Scientist: This site on a phage tail assembly protein mixes hydrophobic side chains with acidic, basic and polar ones, so an antibody must cover a greasy patch without stranding the charges around it.

The target is: MKTVKLDNPITVEGIEVSELTFRPVKVRDCLAMERAGSSDFEKEVGLIANLASVTKETILELYFADYMKIQEELKVFFPPVTQRT

The starting antibody Fv is: VH: QVQLQESGPGLVKPSQTLSLTCSFSGFSLTKEENAVGWIRQPSGKGLEWLAHIFSGDTKAYNPSLKSRLTISKDTSKNQVSLKITSVTAADTAVYFCARINRLIMAFDSWGQGTLVTVSS VL: DIQMTQSTSSLSASVGDRVTITCRASQSVGEHVNWYQQKPGKAVKLLIYWTDVLHSGVPSRFSGSGSGTDYTLTISSLQQEDFATYFCQQGLGFRSTFGQGTKLEIK

Predicted structure:
């Protein structure tokens, strides 16, 4: 599992969230991501939410700089966004 | 091989603080995949989640009880504690602790439970 | 806060019956729904996690399904040892909620 500290903590359900912890991605998660959304960004948000066991709304509340930290940390599991286009 | 066991006072007087301890083996809170939760069940009723504590400093509480609950851990002793302040008859229940497997986000191993009765 | 509702508090059935227990979430839970079995005097057991994944050691007659807000647990051919109380639970986010439970009794 990997933990990413947030530079900009958020409040979710009355809890201050200063970090998110992600389970290792399996091939089945990649297949589920391919079916989950209408755009590549929506699919990625869905995958990240699932790996952290949080709602998509929680991921949408992140400051974008923190979302980019998550992308960089998790690129061990999937290609970086800049390389996908 | 994962085992959890609850211990508590059995009987507590109204307005006092109820203290519970979960002792466990077969896993460690030094690993991010593990967490421990507390759940209670009044006689003839359903399961009510009380709190979680994770391997880091993150804790979560049932919002209806949050002002009365304190969860803590002693990672070196493989113990998690729960305190409930200002108890009433409504806090009479069987109290369970359980391991949260964060890889699947489920309570995959439970203790047998300990009965706590709040009585004058 | 997410509510989990098991509208049926008790259900009577016979050995060999197909039994379905339902659970409704107050909002979408992304298929993060778990099912547990409770018998008097025994530890609570995890049966199914993520809606439809069978936990290790659970008999194949148990199955789960659902999406969005509606989830089900099915026992394809009821056995004597399956008479118990069944709870759904959601663990999405940093909180957890259980359904009220459905007691499965001998007809």
């Amino acid at each position: 599992m990997k933990t990413v500290k947030l530079d900009n903590p958020i409040t979710v359900e009355g809890i201050e969230v200063s970090e998110l912890t992600f389970r290792p991605v399996k091939v089945r998660d990649c297949l589920a991501m391919e079916r989950a959304g209408s755009s590549d960004f929506e699919k990625e948000v869905g995958l990240i939410a699932n790996l952290a066991s949080v709602t998509k709304e929680t991921i949408l509340e992140l400051y974008f700089a923190d979302y980019m930290k998550i992308q960089e940390e998790l690129k061990v599991f999937f290609p970086p966004v800049t390389q996908r286009t | 091989q994962v085992q959890l066991q609850e211990s508590g006072p059995g009987l507590v007087k109204p307005s006092q603080t109820l203290s519970l301890t979960c002792s466990f083996s077969g896993f460690s809170l030094t690993k991010e995949e593990n967490a421990v939760g507390w759940i209670r069940q009044p006689s003839g009723k359903g399961l009510e989640w009380l709190a979680h504590i994770f391997s880091g400093d993150t804790k979560a509480y049932n919002p209806s009880l949050k002002s009365r609950l304190t969860i803590s851990k002693d990672t070196s002793k493989n113990q998690v504690s729960l305190k409930i302040t200002s108890v009433t008859a409504a806090d009479t229940a069987v109290y369970f602790c359980a391991r949260i497997n964060r890889l699947i986000m489920a309570f995959d191993s439970w203790g047998q439970g300990t009965l706590v009765t709040v009585s004058s | 806060d997410i509510q989990m509702t098991q509208s049926t508090s008790s259900l009577s059935a016979s050995v060999g019956d197909r039994v379905t227990i339902t659970c409704r979430a107050s909002q979408s839970v992304g298929e993060h729904v778990n099912w547990y079995q409770q018998k008097p005097g025994k530890a609570v057991k995890l049966l199914i996690y993520w809606t439809d994944v069978l936990h290790s050691g659970v008999p194949s007659r148990f199955s789960g399904s659902g999406s969005g807000t509606d989830y089900t647990l099915t026992i394809s051919s009821l056995q004597q040892e399956d008479f118990a109380t069944y709870f759904c639970q959601q663990g999405l986010g940093f909180r957890s909620t259980f359904g009220q439970g459905t007691k499965l009794e001998i007809k």

Colleague: Every structure and binding outcome here is computed, not measured. Numbering runs sequentially along each chain rather than following an antibody scheme.

Scientist: The starting design is our baseline. Light-chain F94, in CDR-L3, rests against target I15, V17 and V54. Tell me if F94Y compromises binding.

Colleague: No, predicted binding is intact, and the baseline stays. Tyrosine touches the same residues, suggesting that the patch accepts its ring but gains little from the hydroxyl.

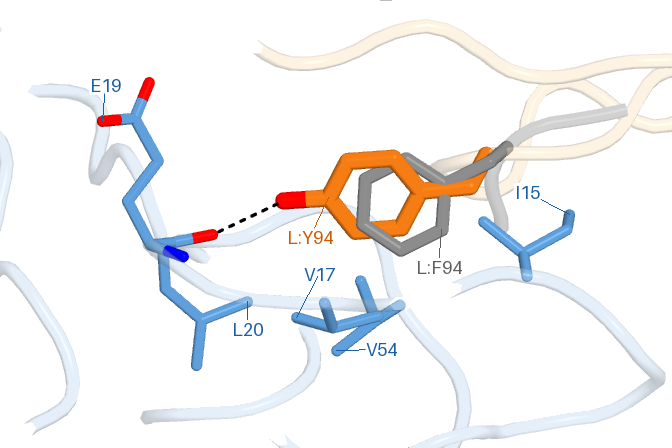
Light-chain F94Y near target I15, V17 and V54, with the old side chain gray, the new orange and target residues blue. Only one of the repeated predictions is pictured each time, with dashes for its possible hydrogen bonds; the text follows the consensus of the predictions, so the two can differ.

Scientist: Light-chain R95 lies against target E13, forming a salt bridge and a hydrogen bond to its backbone. Explain whether R95S gains or loses affinity.

Colleague: It loses a great deal of predicted affinity. No reliable bound arrangement emerges, so I cannot separate losing arginine from introducing serine.

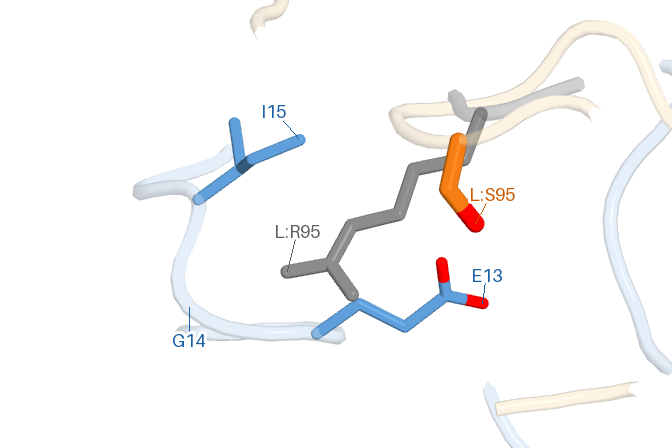
Light-chain R95S, overlaid on the baseline pose, near target E13, G14 and I15.

Scientist: Does light-chain R95N, replacing that same partner of target E13, disrupt association?

Colleague: Yes, modelled association is severely disrupted, again without a trustworthy structure. Perhaps short polar side chains suit this loop position poorly.

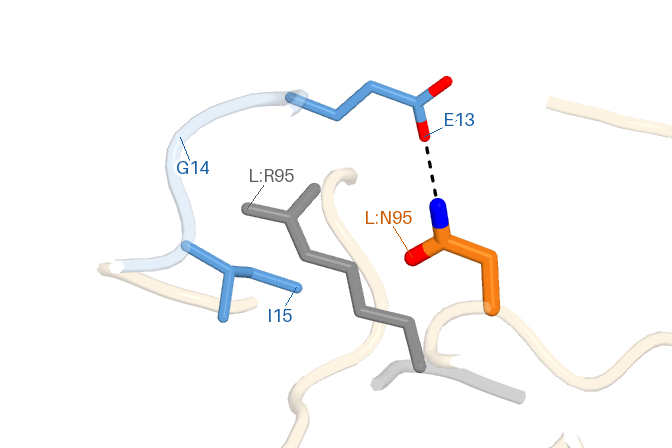
Light-chain R95N beside target E13, G14 and I15.

Scientist: Will the target be bound less tightly after light-chain F94I, which replaces the ring against target I15, V17 and V54?

Colleague: Yes, less tightly in the prediction, and the new contacts are uncertain. Isoleucine is hydrophobic too, so the ring's flat shape or reach probably matters.

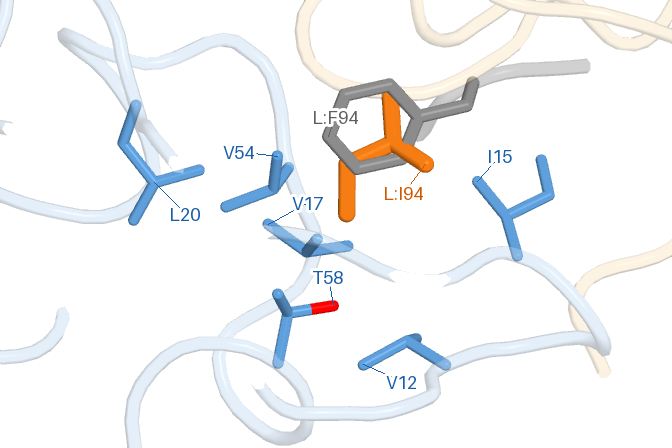
Light-chain F94I among target V12, I15, V17 and V54.

Scientist: Heavy-chain R102, in CDR-H3, leans on target M1 and T21. Tell me if R102L compromises binding.

Colleague: Yes, predicted binding is badly compromised, and leucine cannot be placed reliably. It may lack the length or polar tip that this spot favors.

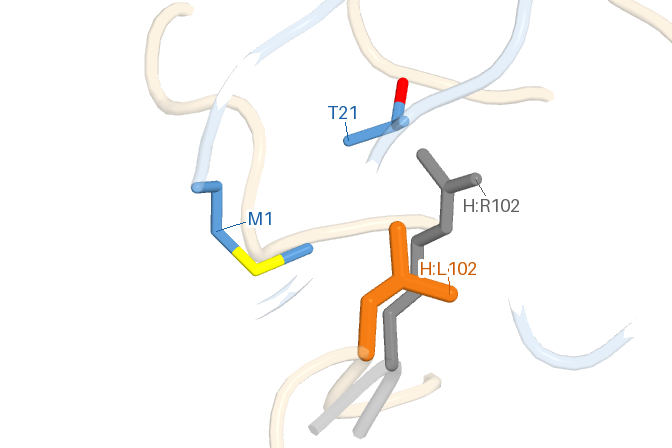
Heavy-chain R102L beside target M1 and T21.

Scientist: Light-chain H32, in CDR-L1, hydrogen-bonds to N50 on a target helix. Explain whether H32L gains or loses affinity.

Colleague: Computed affinity falls sharply. The geometry is unresolved, but leucine's side chain cannot make that hydrogen bond, a plausible cause.

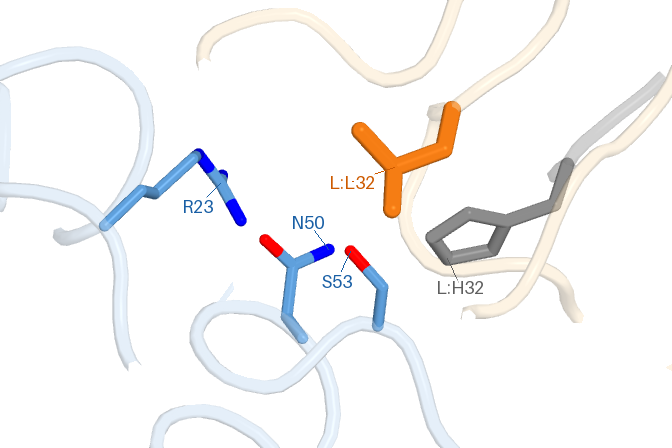
Light-chain H32L near target R23, N50 and S53.

Scientist: Does light-chain F94S, at the position covering target I15, V17 and V54, disrupt association?

Colleague: Yes, predicted association is disrupted, with no dependable placement. Serine is presumably too small and polar to cover those hydrophobic residues.

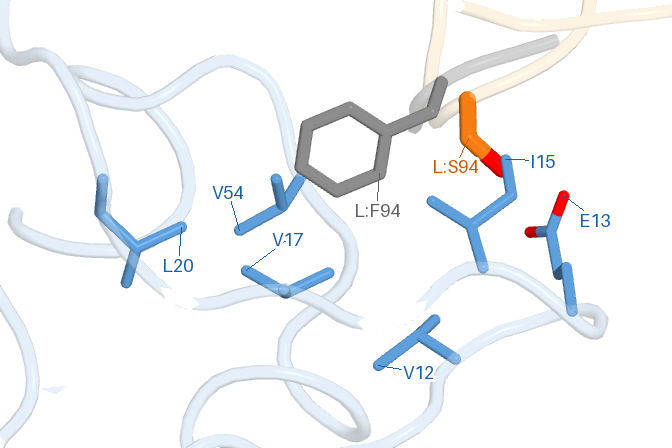
Light-chain F94S, overlaid on the baseline pose, near target I15, V17 and V54.

Scientist: Will the target be bound less tightly after light-chain F94E, facing the same patch?

Colleague: Yes, far less tightly, the model predicts. Its contacts are unclear, but burying a charge against hydrophobic side chains is likely to be costly.

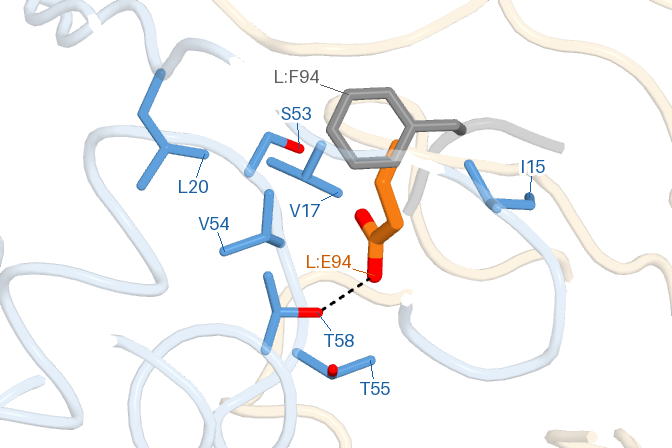
Light-chain F94E near target I15, V17, L20 and V54.

Scientist: Light-chain T51, in CDR-L2, makes no consistent contact with the target. Tell me if T51I compromises binding.

Colleague: It doesn't; it strengthens predicted binding, and T51I joins the baseline. Isoleucine has no lasting contact either. Elsewhere, heavy-chain E33 meets target M1, heavy-chain D57 approaches the similarly charged target E19, and light-chain L92 leaves target S53. These mixed shifts don't explain the gain.

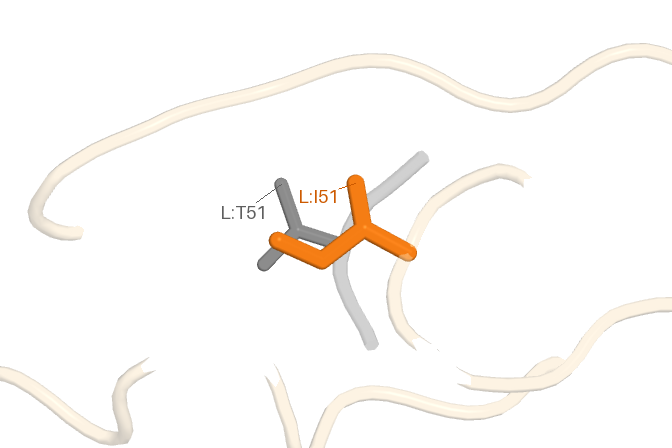
Light-chain T51I, with no target residue near enough to draw.

Scientist: In this baseline, light-chain F94 touches target V17 and V54. Explain whether F94Y gains or loses affinity here.

Colleague: Neither; predicted affinity is conserved, so phenylalanine stays. Tyrosine also reaches target V12, and light-chain E31 and H32 settle against target N50. On the heavy chain, E32 loses its hydrogen bond to the target T3 backbone, E33 leaves target M1, and D57 moves away from target E19. The changes may offset one another.

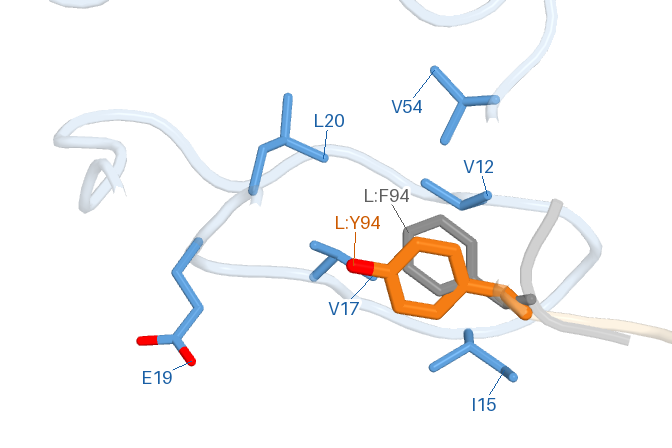
Light-chain F94Y among target V12, V17 and V54.

Scientist: Heavy-chain T58, in CDR-H2, only grazes target I15 and E19. Does T58N disrupt association?

Colleague: Yes, modelled association is disrupted. Asparagine does contact and hydrogen-bond to target E19, while light-chain H32 and F94 gain packing against target N50 and L20, respectively. But the heavy-chain E32, E33 and D57 interactions vanish as in the previous step, and light-chain D1 nears the like-charged target E13. The new bond apparently fails to repay that rearrangement.

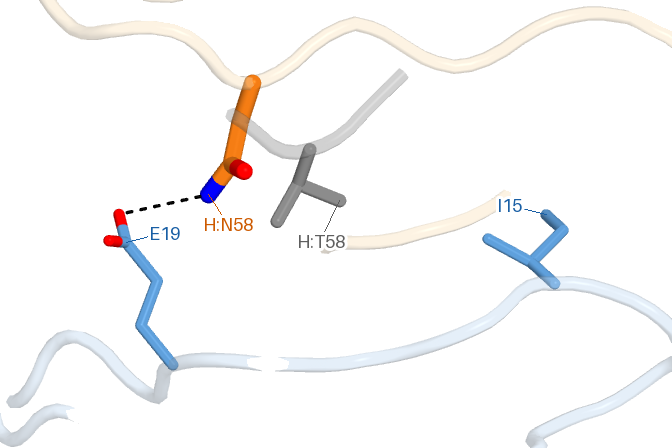
Heavy-chain T58N beside target I15 and E19.

Scientist: Heavy-chain T30, in CDR-H1, has no persistent target partner. Will the target be bound less tightly after T30S?

Colleague: No, about equally tightly by prediction, and the baseline is unchanged. Serine finds no partner either, and heavy-chain D57 draws away from target E19. Threonine's methyl group seems dispensable.

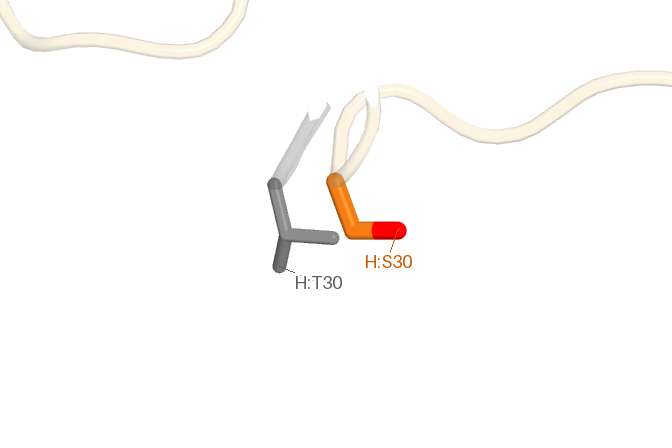
Heavy-chain T30S, with no target residue near enough to draw.

Scientist: Tell me if heavy-chain R102D, replacing the arginine against target M1 and T21, compromises binding.

Colleague: Yes, binding is expected to suffer greatly, and no convincing complex emerges. Aspartate, like leucine, lacks arginine's reach and positive charge; either could matter.

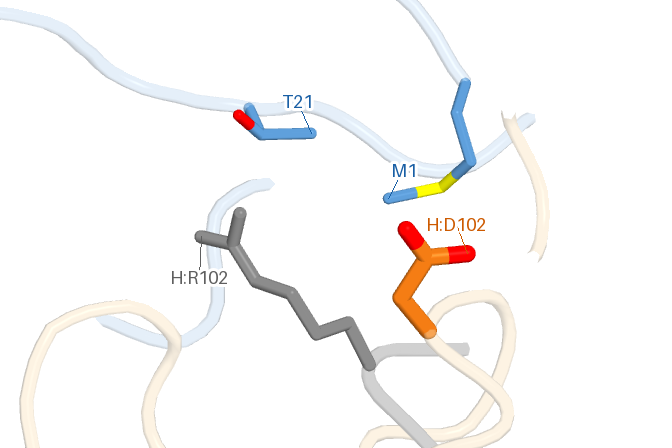
Heavy-chain R102D beside target M1 and T21.

Scientist: Light-chain R95 still holds target E13 through packing, a salt bridge and a hydrogen bond to its backbone. Explain whether R95G gains or loses affinity.

Colleague: It gains a great deal of predicted affinity and joins T51I in the baseline. Glycine has no stable target contact, but light-chain E31 now rests against target N50 with a backbone hydrogen bond, and light-chain H32 bonds to that residue's backbone. Heavy-chain E32 releases target T3, heavy-chain E33 leaves target M1, and heavy-chain D57 withdraws from target E19.

The salt bridge is evidently dispensable. Since serine and asparagine fare badly, glycine's backbone freedom or tiny size may let the antibody reseat. Those variants lack T51I, however, so the comparison is imperfect.

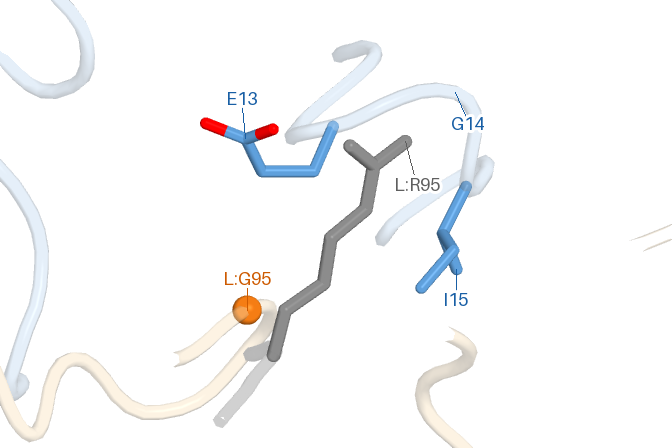
Light-chain R95G near target E13, G14 and I15.

Scientist: Light-chain G93 shares a backbone-to-backbone hydrogen bond with target S53. Does G93A disrupt association?

Colleague: No, predicted association is essentially unaffected, and glycine stays. Alanine keeps the bond and presses against target S53, as light-chain L92 now does. Light-chain F94 reaches target L20, and light-chain D1 gains a backbone hydrogen bond with target E13. A methyl seems to fit, though the added contacts bring no clear benefit.

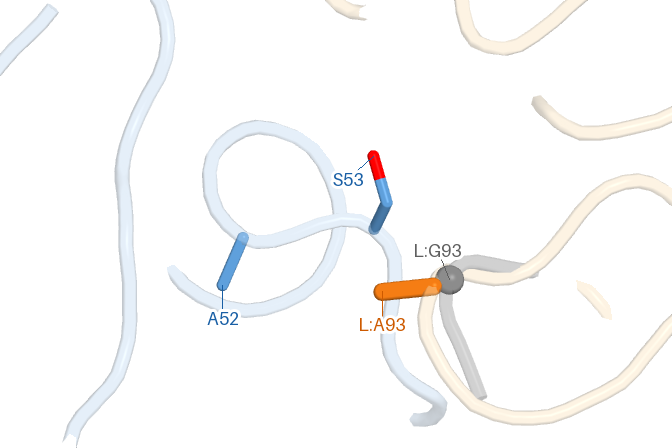
Light-chain G93A beside target A52 and S53.

Scientist: Heavy-chain E32, in CDR-H1, now sits against target M1. Will the target be bound less tightly after E32L?

Colleague: Yes, far less tightly in the model. Leucine only brushes target M1 and T3. Glutamate's reach or charge may suit the target's amino-terminal region, though the contacts hardly explain so large a loss.

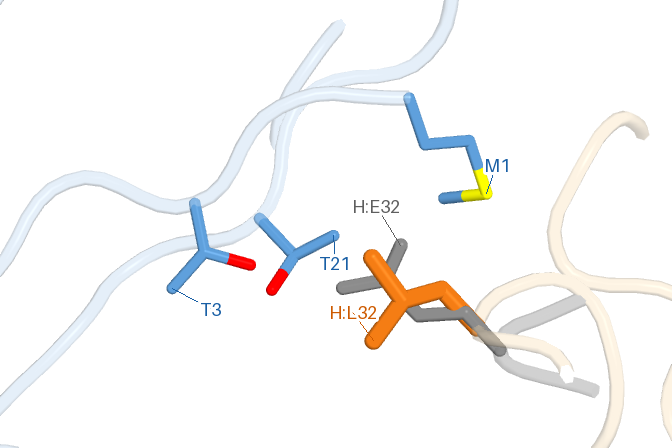
Heavy-chain E32L near target M1, T3 and T21.

Scientist: Which design comes out best overall?

Colleague: Light-chain T51I/R95G, with the heavy chain unchanged. It is predicted to bind far better than the start, with a confidently modelled interface.

Its sequence is: VH: QVQLQESGPGLVKPSQTLSLTCSFSGFSLTKEENAVGWIRQPSGKGLEWLAHIFSGDTKAYNPSLKSRLTISKDTSKNQVSLKITSVTAADTAVYFCARINRLIMAFDSWGQGTLVTVSS VL: DIQMTQSTSSLSASVGDRVTITCRASQSVGEHVNWYQQKPGKAVKLLIYWIDVLHSGVPSRFSGSGSGTDYTLTISSLQQEDFATYFCQQGLGFGSTFGQGTKLEIK

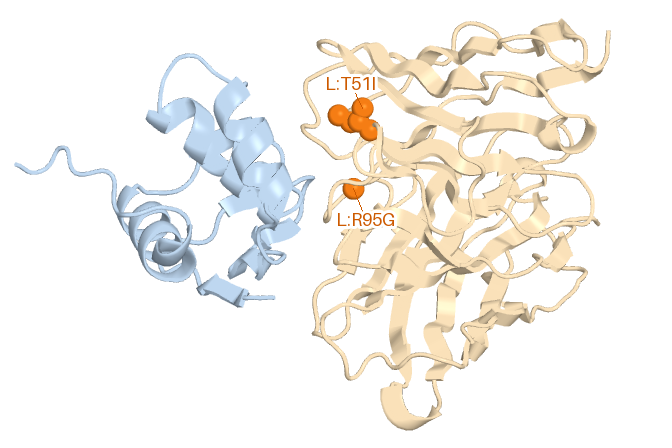
The whole complex, with the target pale blue, the binder pale orange and the light-chain T51I/R95G changes as orange spheres.

Scientist: What does this target want from a binder?

Colleague: The predictions favor an aromatic ring at light-chain 94, phenylalanine or tyrosine, over target V12, V17 and V54. They favor hydrogen-bonding histidine at light-chain 32 by target N50, arginine at heavy-chain 102 against target M1 and hydrogen-bonded to target T21, and glutamate at heavy-chain 32 beside target M1. Light-chain I51 and G95 appear to help indirectly, while light-chain 93 bonds to the target S53 backbone as either glycine or alanine.

In the best model, light-chain E31 and D52 also form salt bridges with target R23 and R28, respectively, and light-chain W50 lies against target R23, K26 and R28. Heavy-chain L103 touches target M1, and heavy-chain M105 touches target S53. No mutation tests these positions.

The predictions disfavor isoleucine, serine and especially glutamate at light-chain 94, serine or asparagine at light-chain 95, asparagine at heavy-chain 58, and aspartate at heavy-chain 102. They also argue against trading polar side chains for leucine at heavy-chain 102 or position 32 of either chain.